# Antibody Fv against an archaeal DUF5655 domain: interface notes

The binder covers a surface where two kinds of ground meet: exposed nonpolar side chains from strands and a helix, and polar loops beside them. The target is a DUF5655 domain-containing protein from Archaea. The binder is an antibody Fv, with heavy-chain residues marked H: and light-chain residues marked L:, each numbered sequentially along its chain.

Target sequence: MGKFGEGVRTSPTDTYLSILKGGKKFAVVQATSNRLDIGIKLKGVPAKGRFEDSGPWKGMVTHRVRISDPKQIDAELFTWLKQAYDKA

Starting design: VH: QVQLQQSGPELVKPGASVKISCKASGYYLQFHPISWVKQRPGEGPEWIGRINSLPDVTSSTGKFKDKATLTADKSSNTAYIHLSSLTSEDSAVYFCARVTGPTGMDYWGQGTTLTVSS VL: DIQMTQSPASLSASVGEAVTITCRLSENVYDFLAWYQQKQGKSPQLLVYRASNLFEGVPSRFSGSGSGTQFSLKINSLQPEDFGTYYCQHRYSLPYTFGGGTKLEIK

In silico complex, binder last:
Amino acid sequence: MGKFGEGVRTSPTDTYLSILKGGKKFAVVQATSNRLDIGIKLKGVPAKGRFEDSGPWKGMVTHRVRISDPKQIDAELFTWLKQAYDKA
Amino acid sequence: QVQLQQSGPELVKPGASVKISCKASGYYLQFHPISWVKQRPGEGPEWIGRINSLPDVTSSTGKFKDKATLTADKSSNTAYIHLSSLTSEDSAVYFCARVTGPTGMDYWGQGTTLTVSS
Amino acid sequence: DIQMTQSPASLSASVGEAVTITCRLSENVYDFLAWYQQKQGKSPQLLVYRASNLFEGVPSRFSGSGSGTQFSLKINSLQPEDFGTYYCQHRYSLPYTFGGGTKLEIK
């Protein structure tokens, strides 16, 4: 996250961590149960595979990636995050 | 079973440093923030700070910014608090706690007693 | 920092009675307030999150209410295991400060 130029900011709530570029949210991170959920704001990209529709986060982000194993934190995930950062 | 196991009691002299560990089991440490809390005898808890591993972000109160350094080691599933330049004011029980987004600080370590004595 | 005031500081009650503990804050935290129980020599344990939600395993005799700057924890029909110290904590903005505590003792 520091690689994208602006640091991570805490949301006004305790439930998730918002990730912003110049005050614009492009991702959110939430620990749920034994899983990590990453919301990504990337309009116009269809959901496919791990890059799911946002589900309960409709309106805040466009997609969700569910992480249940550390190996799922991979280059594919960082590619989506970078695309969201660039469009923010 | 989510469990946080802290290192044992510490007795140290003023001016020294100490590192307290918090080993997680039953989940991946890097998925959840860890918060640290100080509690002096007869007082309420005092929030020190929080470390996230994803993203790699640490937050603390201004009171503790020069006193406490929070780290985590994903390979050992262990979080640490490093306390420096110790004084008698640092004598307390230190707790780690897991943070879950919907619920907050849901699982706590057993606490580590730090005694700073001249 | 958001200032938190718990009342009462201590309370004596008998098994079977109902008690209410309050937490007042210097700023609006909406519903981002938690309650903890701490027994002597032990770590705090989460009871209530987001003002009114019971954490898993917490008995239904506990209930939380309130919003904004004023919150309450009510314990109906006290049991012997309920004696200890209770803390509120806001989780609205950093730092996540705690109240000063309410010590609940058996009468």
């Amino acid at each position: 996250m520091g690689k994208f130029g602006e640091g991570v900011r805490t949301s006004p709530t305790d439930t998730y961590l918002s990730i912003l570029k110049g005050g614009k949210k492009f991702a959110v991170v939430q620990a749920t149960s034994n899983r990590l959920d990453i919301g990504i704001k990337l309009k116009g990209v269809p959901a496919k595979g791990r890059f799911e529709d946002s589900g309960p986060w409709k309106g805040m982000v466009t997609h969700r990636v569910r992480i249940s194993d550390p190996k799922q934190i991979d280059a594919e995930l960082f590619t989506w995050l970078k695309q969201a950062y660039d469009k923010a | 079973q989510v469990q946080l196991q802290q290192s044992g009691p510490e007795l140290v002299k003023p001016g020294a440093s100490v590192k307290i560990s918090c080993k997680a089991s039953g989940y991946y440490l890097q998925f959840h923030p860890i918060s640290w809390v100080k509690q002096r005898p007869g007082e309420g808890p005092e929030w020190i700070g929080r470390i996230n591993s994803l993203p790699d972000v640490t937050s603390s109160t201004g009171k503790f910014k020069d006193k406490a350094t929070l780290t985590a080691d994903k390979s050992s599933n262990t979080a640490y608090i490093h306390l420096s330049s110790l004084t008698s004011e640092d004598s307390a029980v230190y707790f780690c706690a897991r943070v879950t987004g919907p619920t907050g600080m849901d699982y706590w370590g057993q606490g580590t007693t730090l005694t700073v004595s001249s | 920092d958001i200032q938190m005031t718990q009342s009462p500081a201590s309370l004596s009650a008998s098994v079977g009675e109902a008690v209410t503990i309050t937490c007042r804050l210097s700023e609006n935290v909406y519903d981002f307030l938690a309650w903890y129980q701490q027994k002597q020599g032990k770590s705090p344990q989460l009871l209530v999150y987001r003002a009114s939600n019971l954490f898993e395993g917490v008995p239904s005799r506990f209930s939380g209410s309130g919003s904004g700057t004023q919150f309450s924890l009510k314990i109906n029909s006290l049991q012997p295991e309920d004696f200890g110290t209770y803390y509120c904590q806001h989780r609205y903005s950093l730092p996540y400060t705690f109240g000063g505590g309410t010590k609940l003792e058996i009468k």

Structures and outcomes alike are computed: a structure prediction model's view of the interface stands in for measurement, and real binding is unknown.

In the starting model, H:Phe31 in CDR-H1 lies against target Arg35, Leu36, Ile67, Ser68, Asp69 and Pro70. H:Leu54 and H:Pro55 in CDR-H2 cover more nonpolar ground, including target Leu36, Ile73, Met1, Leu17 and Val29. In CDR-H3, H:Gly101 pairs backbone to backbone with target Ala31. L:Arg91 in CDR-L3 forms a salt bridge with target Asp14.

Each step below changes the reference, the best-ranked design so far.

## 1. H:Tyr28, H:Pro33, H:Leu54 and L:Tyr92

The mutations are serine in place of H:Tyr28, tryptophan in place of H:Pro33, arginine in place of H:Leu54 and isoleucine in place of L:Tyr92. The variant ranks worse, and the starting design stays the reference.

In the reference, H:Tyr28 rests on target Pro70 and H:Leu54 on target Leu36 and Ile73. H:Pro33 makes only slight contact with target Ala31, and L:Tyr92 has no steady target contact. The variant's binding pose is not predicted reliably, so its new contacts are unknown. Placing arginine's charge on a nonpolar patch may contribute, but the four mutations are not separated.

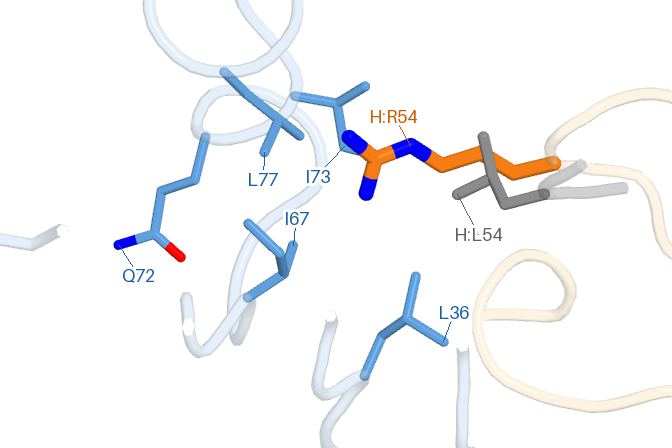
Arginine in place of H:Leu54, laid onto the earlier pose near target Leu36, Ile67 and Ile73; the old side chain is gray, the new one orange and the target's residues blue. The close-ups each come from a single predicted structure, whose polar contacts are dashed; the discussion ignores those that don't recur across predictions.

## 2. H:Tyr28, H:Leu54, H:Arg98 and L:Phe32

This step combines glycine in place of H:Tyr28, arginine in place of H:Leu54, glycine in place of H:Arg98 and isoleucine in place of L:Phe32. Together they score below the reference, which is unchanged.

H:Tyr28 and H:Leu54 have the same target partners as before. H:Arg98 in CDR-H3 lightly meets target Ser33, while L:Phe32 in CDR-L1 lightly meets target Asp14 and Thr15. Again the model gives no dependable placement. Glycine has no side chain to cover target Pro70, a plausible part of the loss, though the blame cannot be divided.

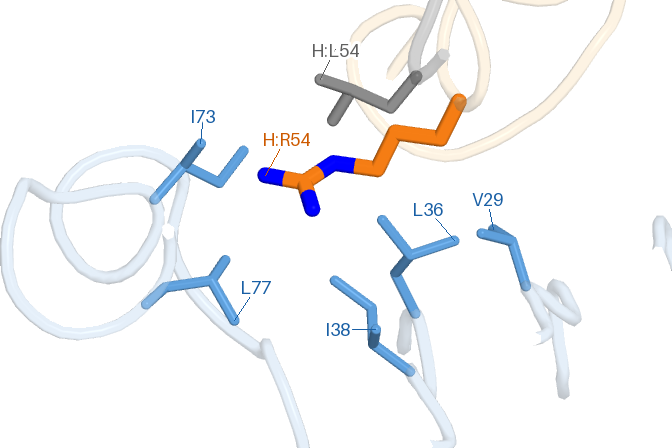
Arginine in place of H:Leu54, laid onto the earlier pose near target Val29, Leu36, Ile38 and Ile73.

## 3. H:His32, H:Arg50, L:Phe32 and L:Tyr92

Here the mutations are isoleucine in place of H:His32, lysine in place of H:Arg50, leucine in place of L:Phe32 and phenylalanine in place of L:Tyr92. The combination is predicted to be neutral, and the reference is kept.

H:His32 in CDR-H1 touches target Ala31 and Ser33. Neither H:Arg50 in CDR-H2 nor L:Tyr92 has a steady target contact at this stage, and L:Phe32 has only a slight one. The variant's pose is uncertain, so there are no new contacts to compare. Lysine keeps arginine's positive charge, which may help explain the small net effect; opposing effects could also cancel.

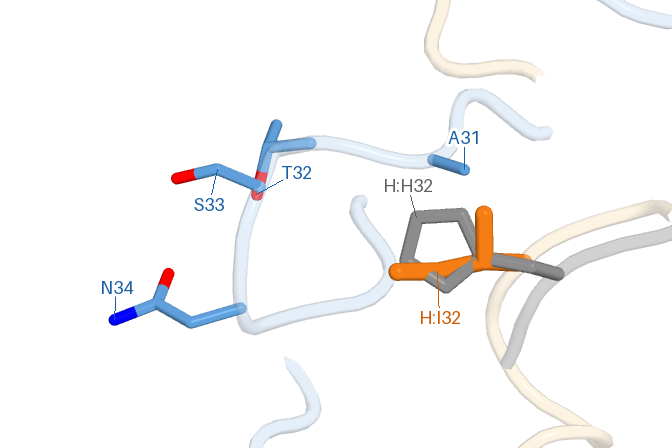
Isoleucine in place of H:His32, near target Ala31, Thr32, Ser33 and Asn34.

## 4. H:Pro55, L:Phe32, L:Leu94 and L:Tyr96

The set is phenylalanine in place of H:Pro55, tyrosine in place of L:Phe32, aspartate in place of L:Leu94 and threonine in place of L:Tyr96. It ranks far better, and all four mutations enter the reference.

H:Phe55 keeps the partners of the old proline: target Met1, Leu17, Ile19 and Val29. Its larger aromatic side chain probably suits this nonpolar patch. L:Tyr32 now rests on target Thr15, L:Asp94 comes near target Pro12, Thr13 and Asp14, and L:Thr96 keeps a light touch on Asp14. Elsewhere, H:Arg50 gains a salt bridge with target Asp14 and a side-chain hydrogen bond to the backbone of Thr13. H:Gln30 loses target Pro70, and H:Leu54 loses Leu36. The gain belongs to the set, not to any one member.

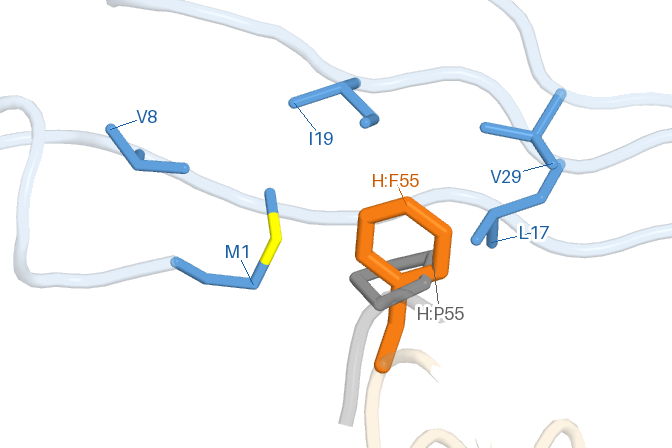
Phenylalanine in place of H:Pro55, near target Met1, Val8, Leu17, Ile19 and Val29.

## 5. H:Thr100 and L:Gln89

With leucine in place of H:Thr100 and asparagine in place of L:Gln89, the modelled interaction gets much weaker. Neither mutation is carried forward.

H:Thr100 in CDR-H3 sits against target Thr32, and L:Gln89 in CDR-L3 makes slight contact with target Asp14. No trustworthy pose emerges for the pair. Leucine is bulkier than threonine and lacks its hydroxyl, so it may fit poorly beside a polar threonine. The shorter asparagine could also matter, and this test does not distinguish them.

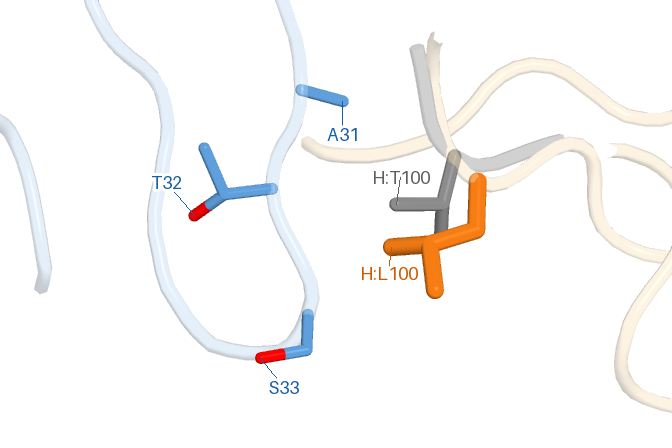
Leucine in place of H:Thr100, near target Ala31, Thr32 and Ser33.

## 6. H:Val99 and H:Gly101

Alanine in place of H:Val99 and glutamine in place of H:Gly101 bring a predicted loss, and the reference stands.

Both residues are in CDR-H3. H:Val99 loses its contact with target Asp14 when cut back to alanine. H:Gly101 gives up its backbone pairing with target Ala31, while the new glutamine lies against Thr15 and Tyr16. The whole pose shifts: H:Phe31 leaves target Asp69 and Pro70, and H:Arg50 loses its hydrogen bond to the Thr13 backbone. H:Gln30 and H:Leu54 gain nonpolar contacts, evidently without making up the difference. Glutamine's added bulk may be what displaces the loop, but the smaller alanine changes at the same time.

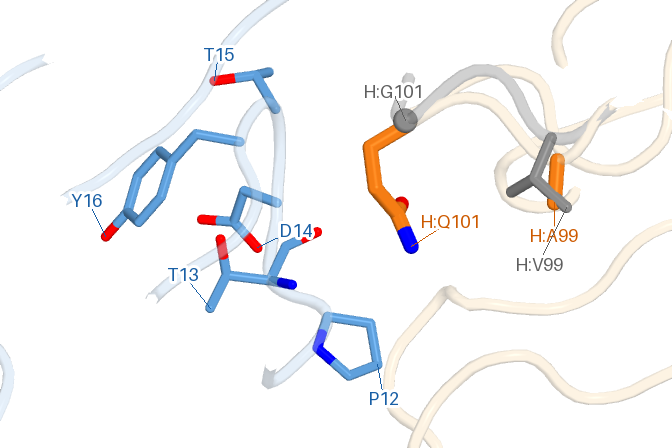
Alanine in place of H:Val99 and glutamine in place of H:Gly101, with the old binder laid onto the new pose, near target Pro12, Thr13, Asp14, Thr15 and Tyr16.

## 7. H:Tyr28, H:Arg50, L:Gln89 and L:Thr96

The next variant has histidine in place of H:Tyr28, glutamine in place of H:Arg50, histidine in place of L:Gln89 and tyrosine in place of L:Thr96. It ranks far worse, so the reference remains.

H:Tyr28 covers target Pro70. H:Arg50 now holds target Asp14 by a salt bridge and the Thr13 backbone by a hydrogen bond, while L:Gln89 and L:Thr96 only graze Asp14. The variant's arrangement cannot be read with confidence. Glutamine is uncharged and cannot replace the salt bridge, a likely contributor to the loss. The other three mutations still share the uncertainty.

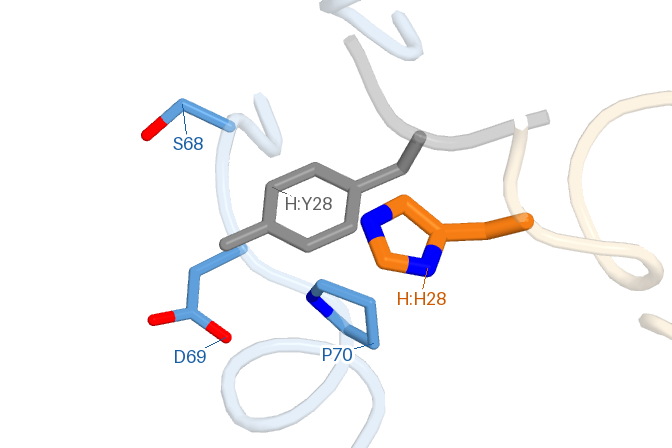
Histidine in place of H:Tyr28, near target Ser68, Asp69 and Pro70.

## 8. L:Asp94

Valine in place of L:Asp94, tested alone, is predicted to be strongly deleterious. Aspartate stays in the reference.

L:Asp94, in CDR-L3, only skims target Pro12, Thr13 and Asp14. Valine actually settles more firmly on Thr13, yet its neighbors lose ground: H:Arg50 no longer lies against Thr13, and H:Val57 in CDR-H2 leaves Pro12 and Leu17. The loss may reflect a preference for a polar, charged side chain here, but the contacts do not fully explain its size.

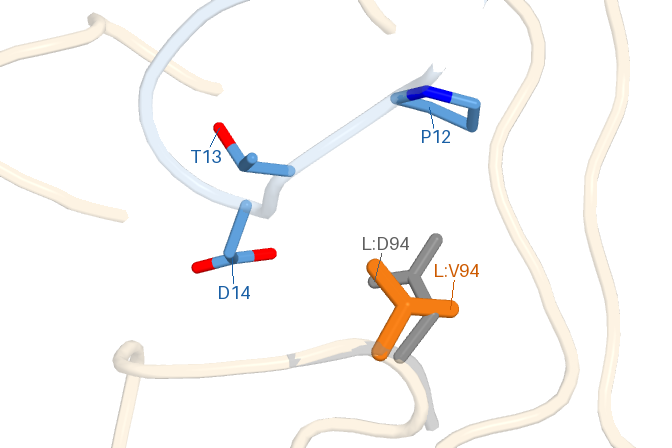
Valine in place of L:Asp94, near target Pro12, Thr13 and Asp14.

## 9. H:Asn52 and H:Pro102

Glutamine in place of H:Asn52 and methionine in place of H:Pro102 together score above the reference. Both are carried forward.

H:Asn52 in CDR-H2 has a slight contact with target Leu17; glutamine has an equally slight one with Val29. In CDR-H3, H:Pro102 sits on target Gln30, whereas methionine sits on Thr15. Methionine's longer, flexible side chain may help it reach this new partner, though the gain cannot be assigned to it alone.

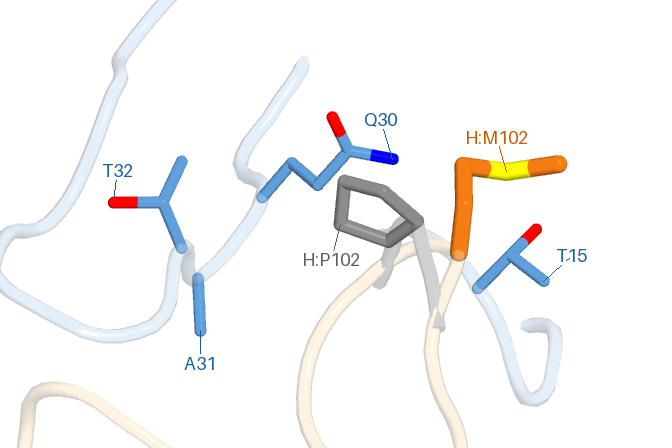
Methionine in place of H:Pro102, near target Thr15, Gln30, Ala31 and Thr32.

## 10. H:Phe31 and L:Arg91

For tyrosine in place of H:Phe31 with lysine in place of L:Arg91, the model predicts a large loss. The reference does not change.

H:Phe31 spans target Arg35, Leu36, Ile67, Ser68, Asp69 and Pro70. L:Arg91 forms a salt bridge with target Asp14, hydrogen-bonds to its backbone and also lies against Thr15. The variant has no reliable pose to show which contacts survive. Tyrosine's added hydroxyl may be unwelcome against the nonpolar part of this surface. Lysine keeps the positive charge but not arginine's shape, and either mutation could be responsible.

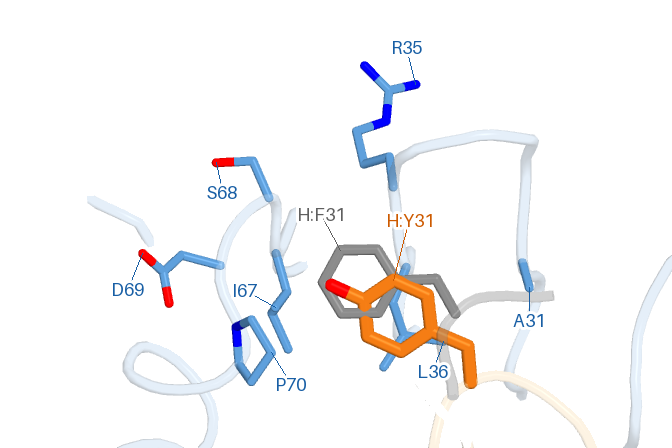
Tyrosine in place of H:Phe31, near target Ala31, Arg35, Leu36, Ile67, Ser68, Asp69 and Pro70.

## 11. H:Thr103

Isoleucine in place of H:Thr103 is predicted to be beneficial by itself, and it joins the reference.

H:Thr103, in CDR-H3, has no steady target contact. Isoleucine gains just a light one with target Ser33. Its larger nonpolar side chain may favor the loop's setting, but so slight a contact does not account for the improvement.

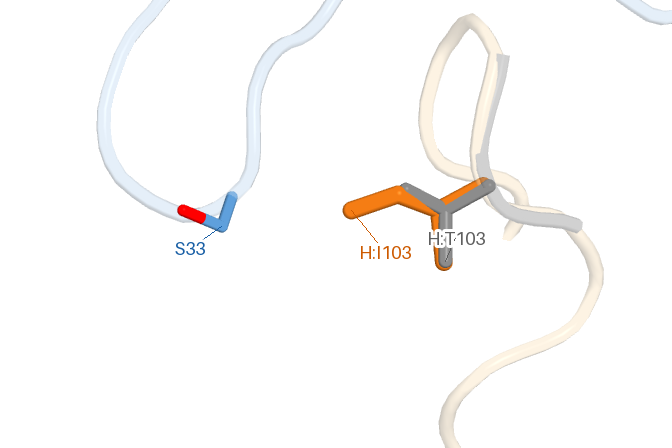
Isoleucine in place of H:Thr103, near target Ser33.

## 12. L:Tyr32 and L:Tyr92

Phenylalanine in place of L:Tyr32 and glutamate in place of L:Tyr92 leave the predicted ranking about level. The reference keeps both tyrosines.

L:Phe32 still lies against target Thr15, and position 92 has no steady target contact before or after. H:Arg98 gains a side-chain hydrogen bond to the backbone of target Ser33, without a clear benefit. Phenylalanine keeps the aromatic ring, which may be why losing the hydroxyl costs little.

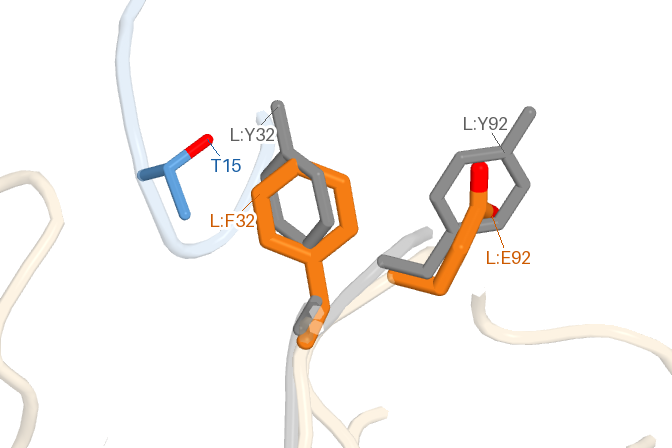
Phenylalanine in place of L:Tyr32 and glutamate in place of L:Tyr92, near target Thr15.

## 13. L:Tyr92

Glutamate in place of L:Tyr92, now alone, is again predicted to be neutral, and the reference is retained.

Neither side chain at this CDR-L3 position steadily meets the target. L:Tyr32 loses its contact with target Thr15 in this model, yet the ranking hardly moves. The absence of a direct contact probably explains the tolerance for so different a side chain.

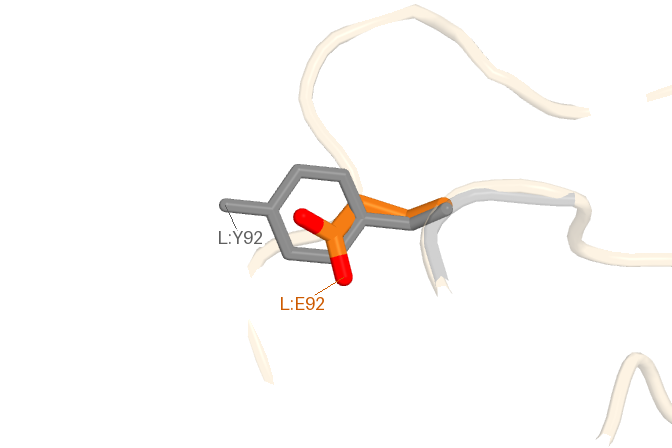
Glutamate in place of L:Tyr92, with no target residue close enough to be drawn.

## 14. H:Leu54

Lysine in place of H:Leu54 ranks far worse as a single mutation, so leucine is kept.

H:Leu54, in CDR-H2, rests on target Ile73. The lysine variant has no dependable pose, leaving its replacement contacts unknown. A positive charge is likely a poor match for this nonpolar patch, an inference that also fits the two losing combinations with arginine here.

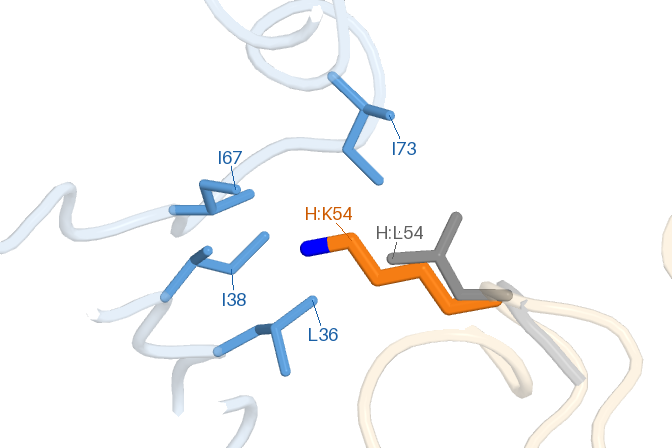
Lysine in place of H:Leu54, laid onto the earlier pose near target Leu36, Ile38, Ile67 and Ile73.

## 15. H:Phe31, H:Pro33, H:Ser35 and L:Tyr32

This step puts leucine in place of H:Phe31, glutamate in place of H:Pro33, glutamate in place of H:Ser35 and phenylalanine in place of L:Tyr32. The modelled interaction gets far weaker, and the reference holds.

The pose shifts. H:Leu31 keeps target Leu36, Ile67 and Ser68 but loses Arg35, Asp69 and Pro70, perhaps because it is smaller than phenylalanine and has no ring. H:Glu33 gains Leu17, H:Glu35 loses a slight contact with Asp14, and L:Phe32 moves from Thr15 to Asp14. H:Arg50 loses its salt bridge with Asp14 and its hydrogen bond to the Thr13 backbone. The combined loss cannot be pinned on one mutation.

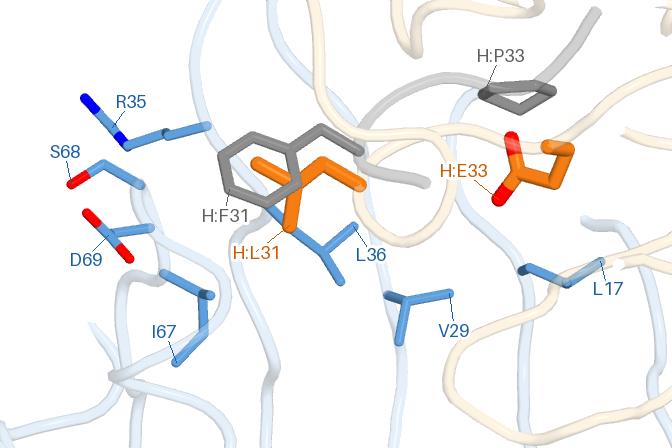
Leucine in place of H:Phe31 and glutamate in place of H:Pro33, near target Leu17, Val29, Arg35, Leu36, Ile67, Ser68 and Asp69.

## 16. H:Thr58

With lysine in place of H:Thr58, the design ranks about the same, and the mutation is not adopted.

H:Thr58, in CDR-H2, just reaches target Pro12; lysine has no steady contact. H:Arg98 gains a hydrogen bond to the Ser33 backbone, again without a clear advantage. The original contact is probably too slight for its loss to matter much.

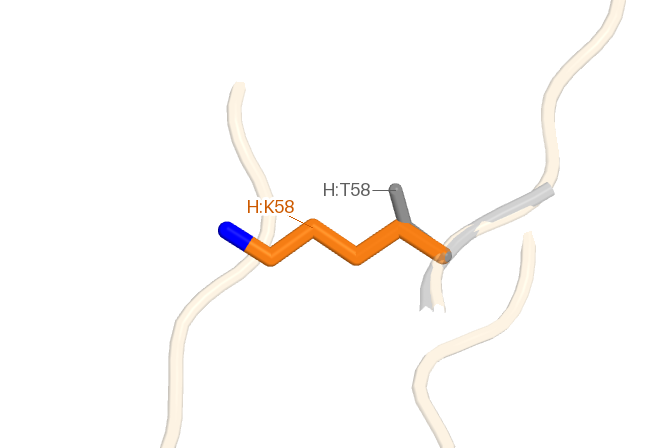
Lysine in place of H:Thr58, with no target residue close enough to be drawn.

## The resulting design

The best-ranked design is the reference set at step 11. It combines H:Gln52, H:Phe55, H:Met102, H:Ile103, L:Tyr32, L:Asp94 and L:Thr96, and it ranks far better than the start.

Final design: VH: QVQLQQSGPELVKPGASVKISCKASGYYLQFHPISWVKQRPGEGPEWIGRIQSLFDVTSSTGKFKDKATLTADKSSNTAYIHLSSLTSEDSAVYFCARVTGMIGMDYWGQGTTLTVSS VL: DIQMTQSPASLSASVGEAVTITCRLSENVYDYLAWYQQKQGKSPQLLVYRASNLFEGVPSRFSGSGSGTQFSLKINSLQPEDFGTYYCQHRYSDPTTFGGGTKLEIK

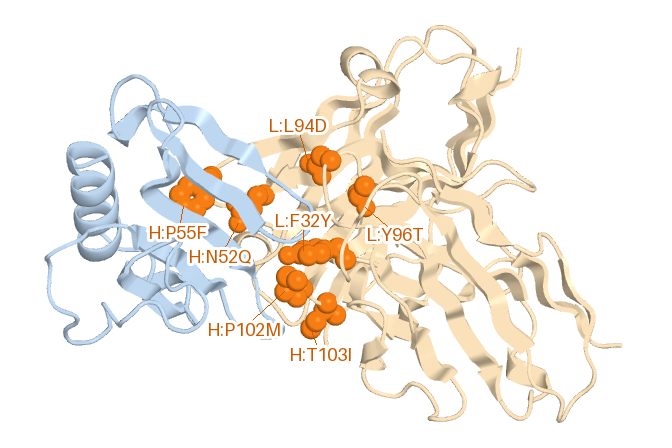
The whole final complex, with the target pale blue, the binder pale orange and the side chains that differ from the start shown as orange spheres.

## What this target wants from a binder

The predictions favor nonpolar side chains over the target's nonpolar ground. H:Leu54 should stay uncharged: lysine alone loses heavily. An aromatic residue at H:55 and phenylalanine at H:31 look suitable, although every test of those positions came with other mutations. H:Tyr28 covers target Pro70, and its replacements appear only in losing combinations.

Around target Asp14, positive charge appears useful. Keep H:Arg50 and L:Arg91, while remembering that lysine at H:50 was part of a neutral set before arginine's salt bridge appeared. Keep L:Asp94 too; valine alone is strongly disfavored, even though the contacts give only a partial reason.

In CDR-H3, H:Gly101 offers a backbone pairing worth preserving, and H:Thr100 is best left alone, both with the caution due to paired mutations. Methionine at H:102 belongs to a favorable pair, and isoleucine at H:103 is favored on its own. L:92 and H:58 tolerate the changes tested there, so they offer freedom rather than clear gains. Above all, avoid putting charge on the nonpolar patch or trading away the contacts that hold Asp14.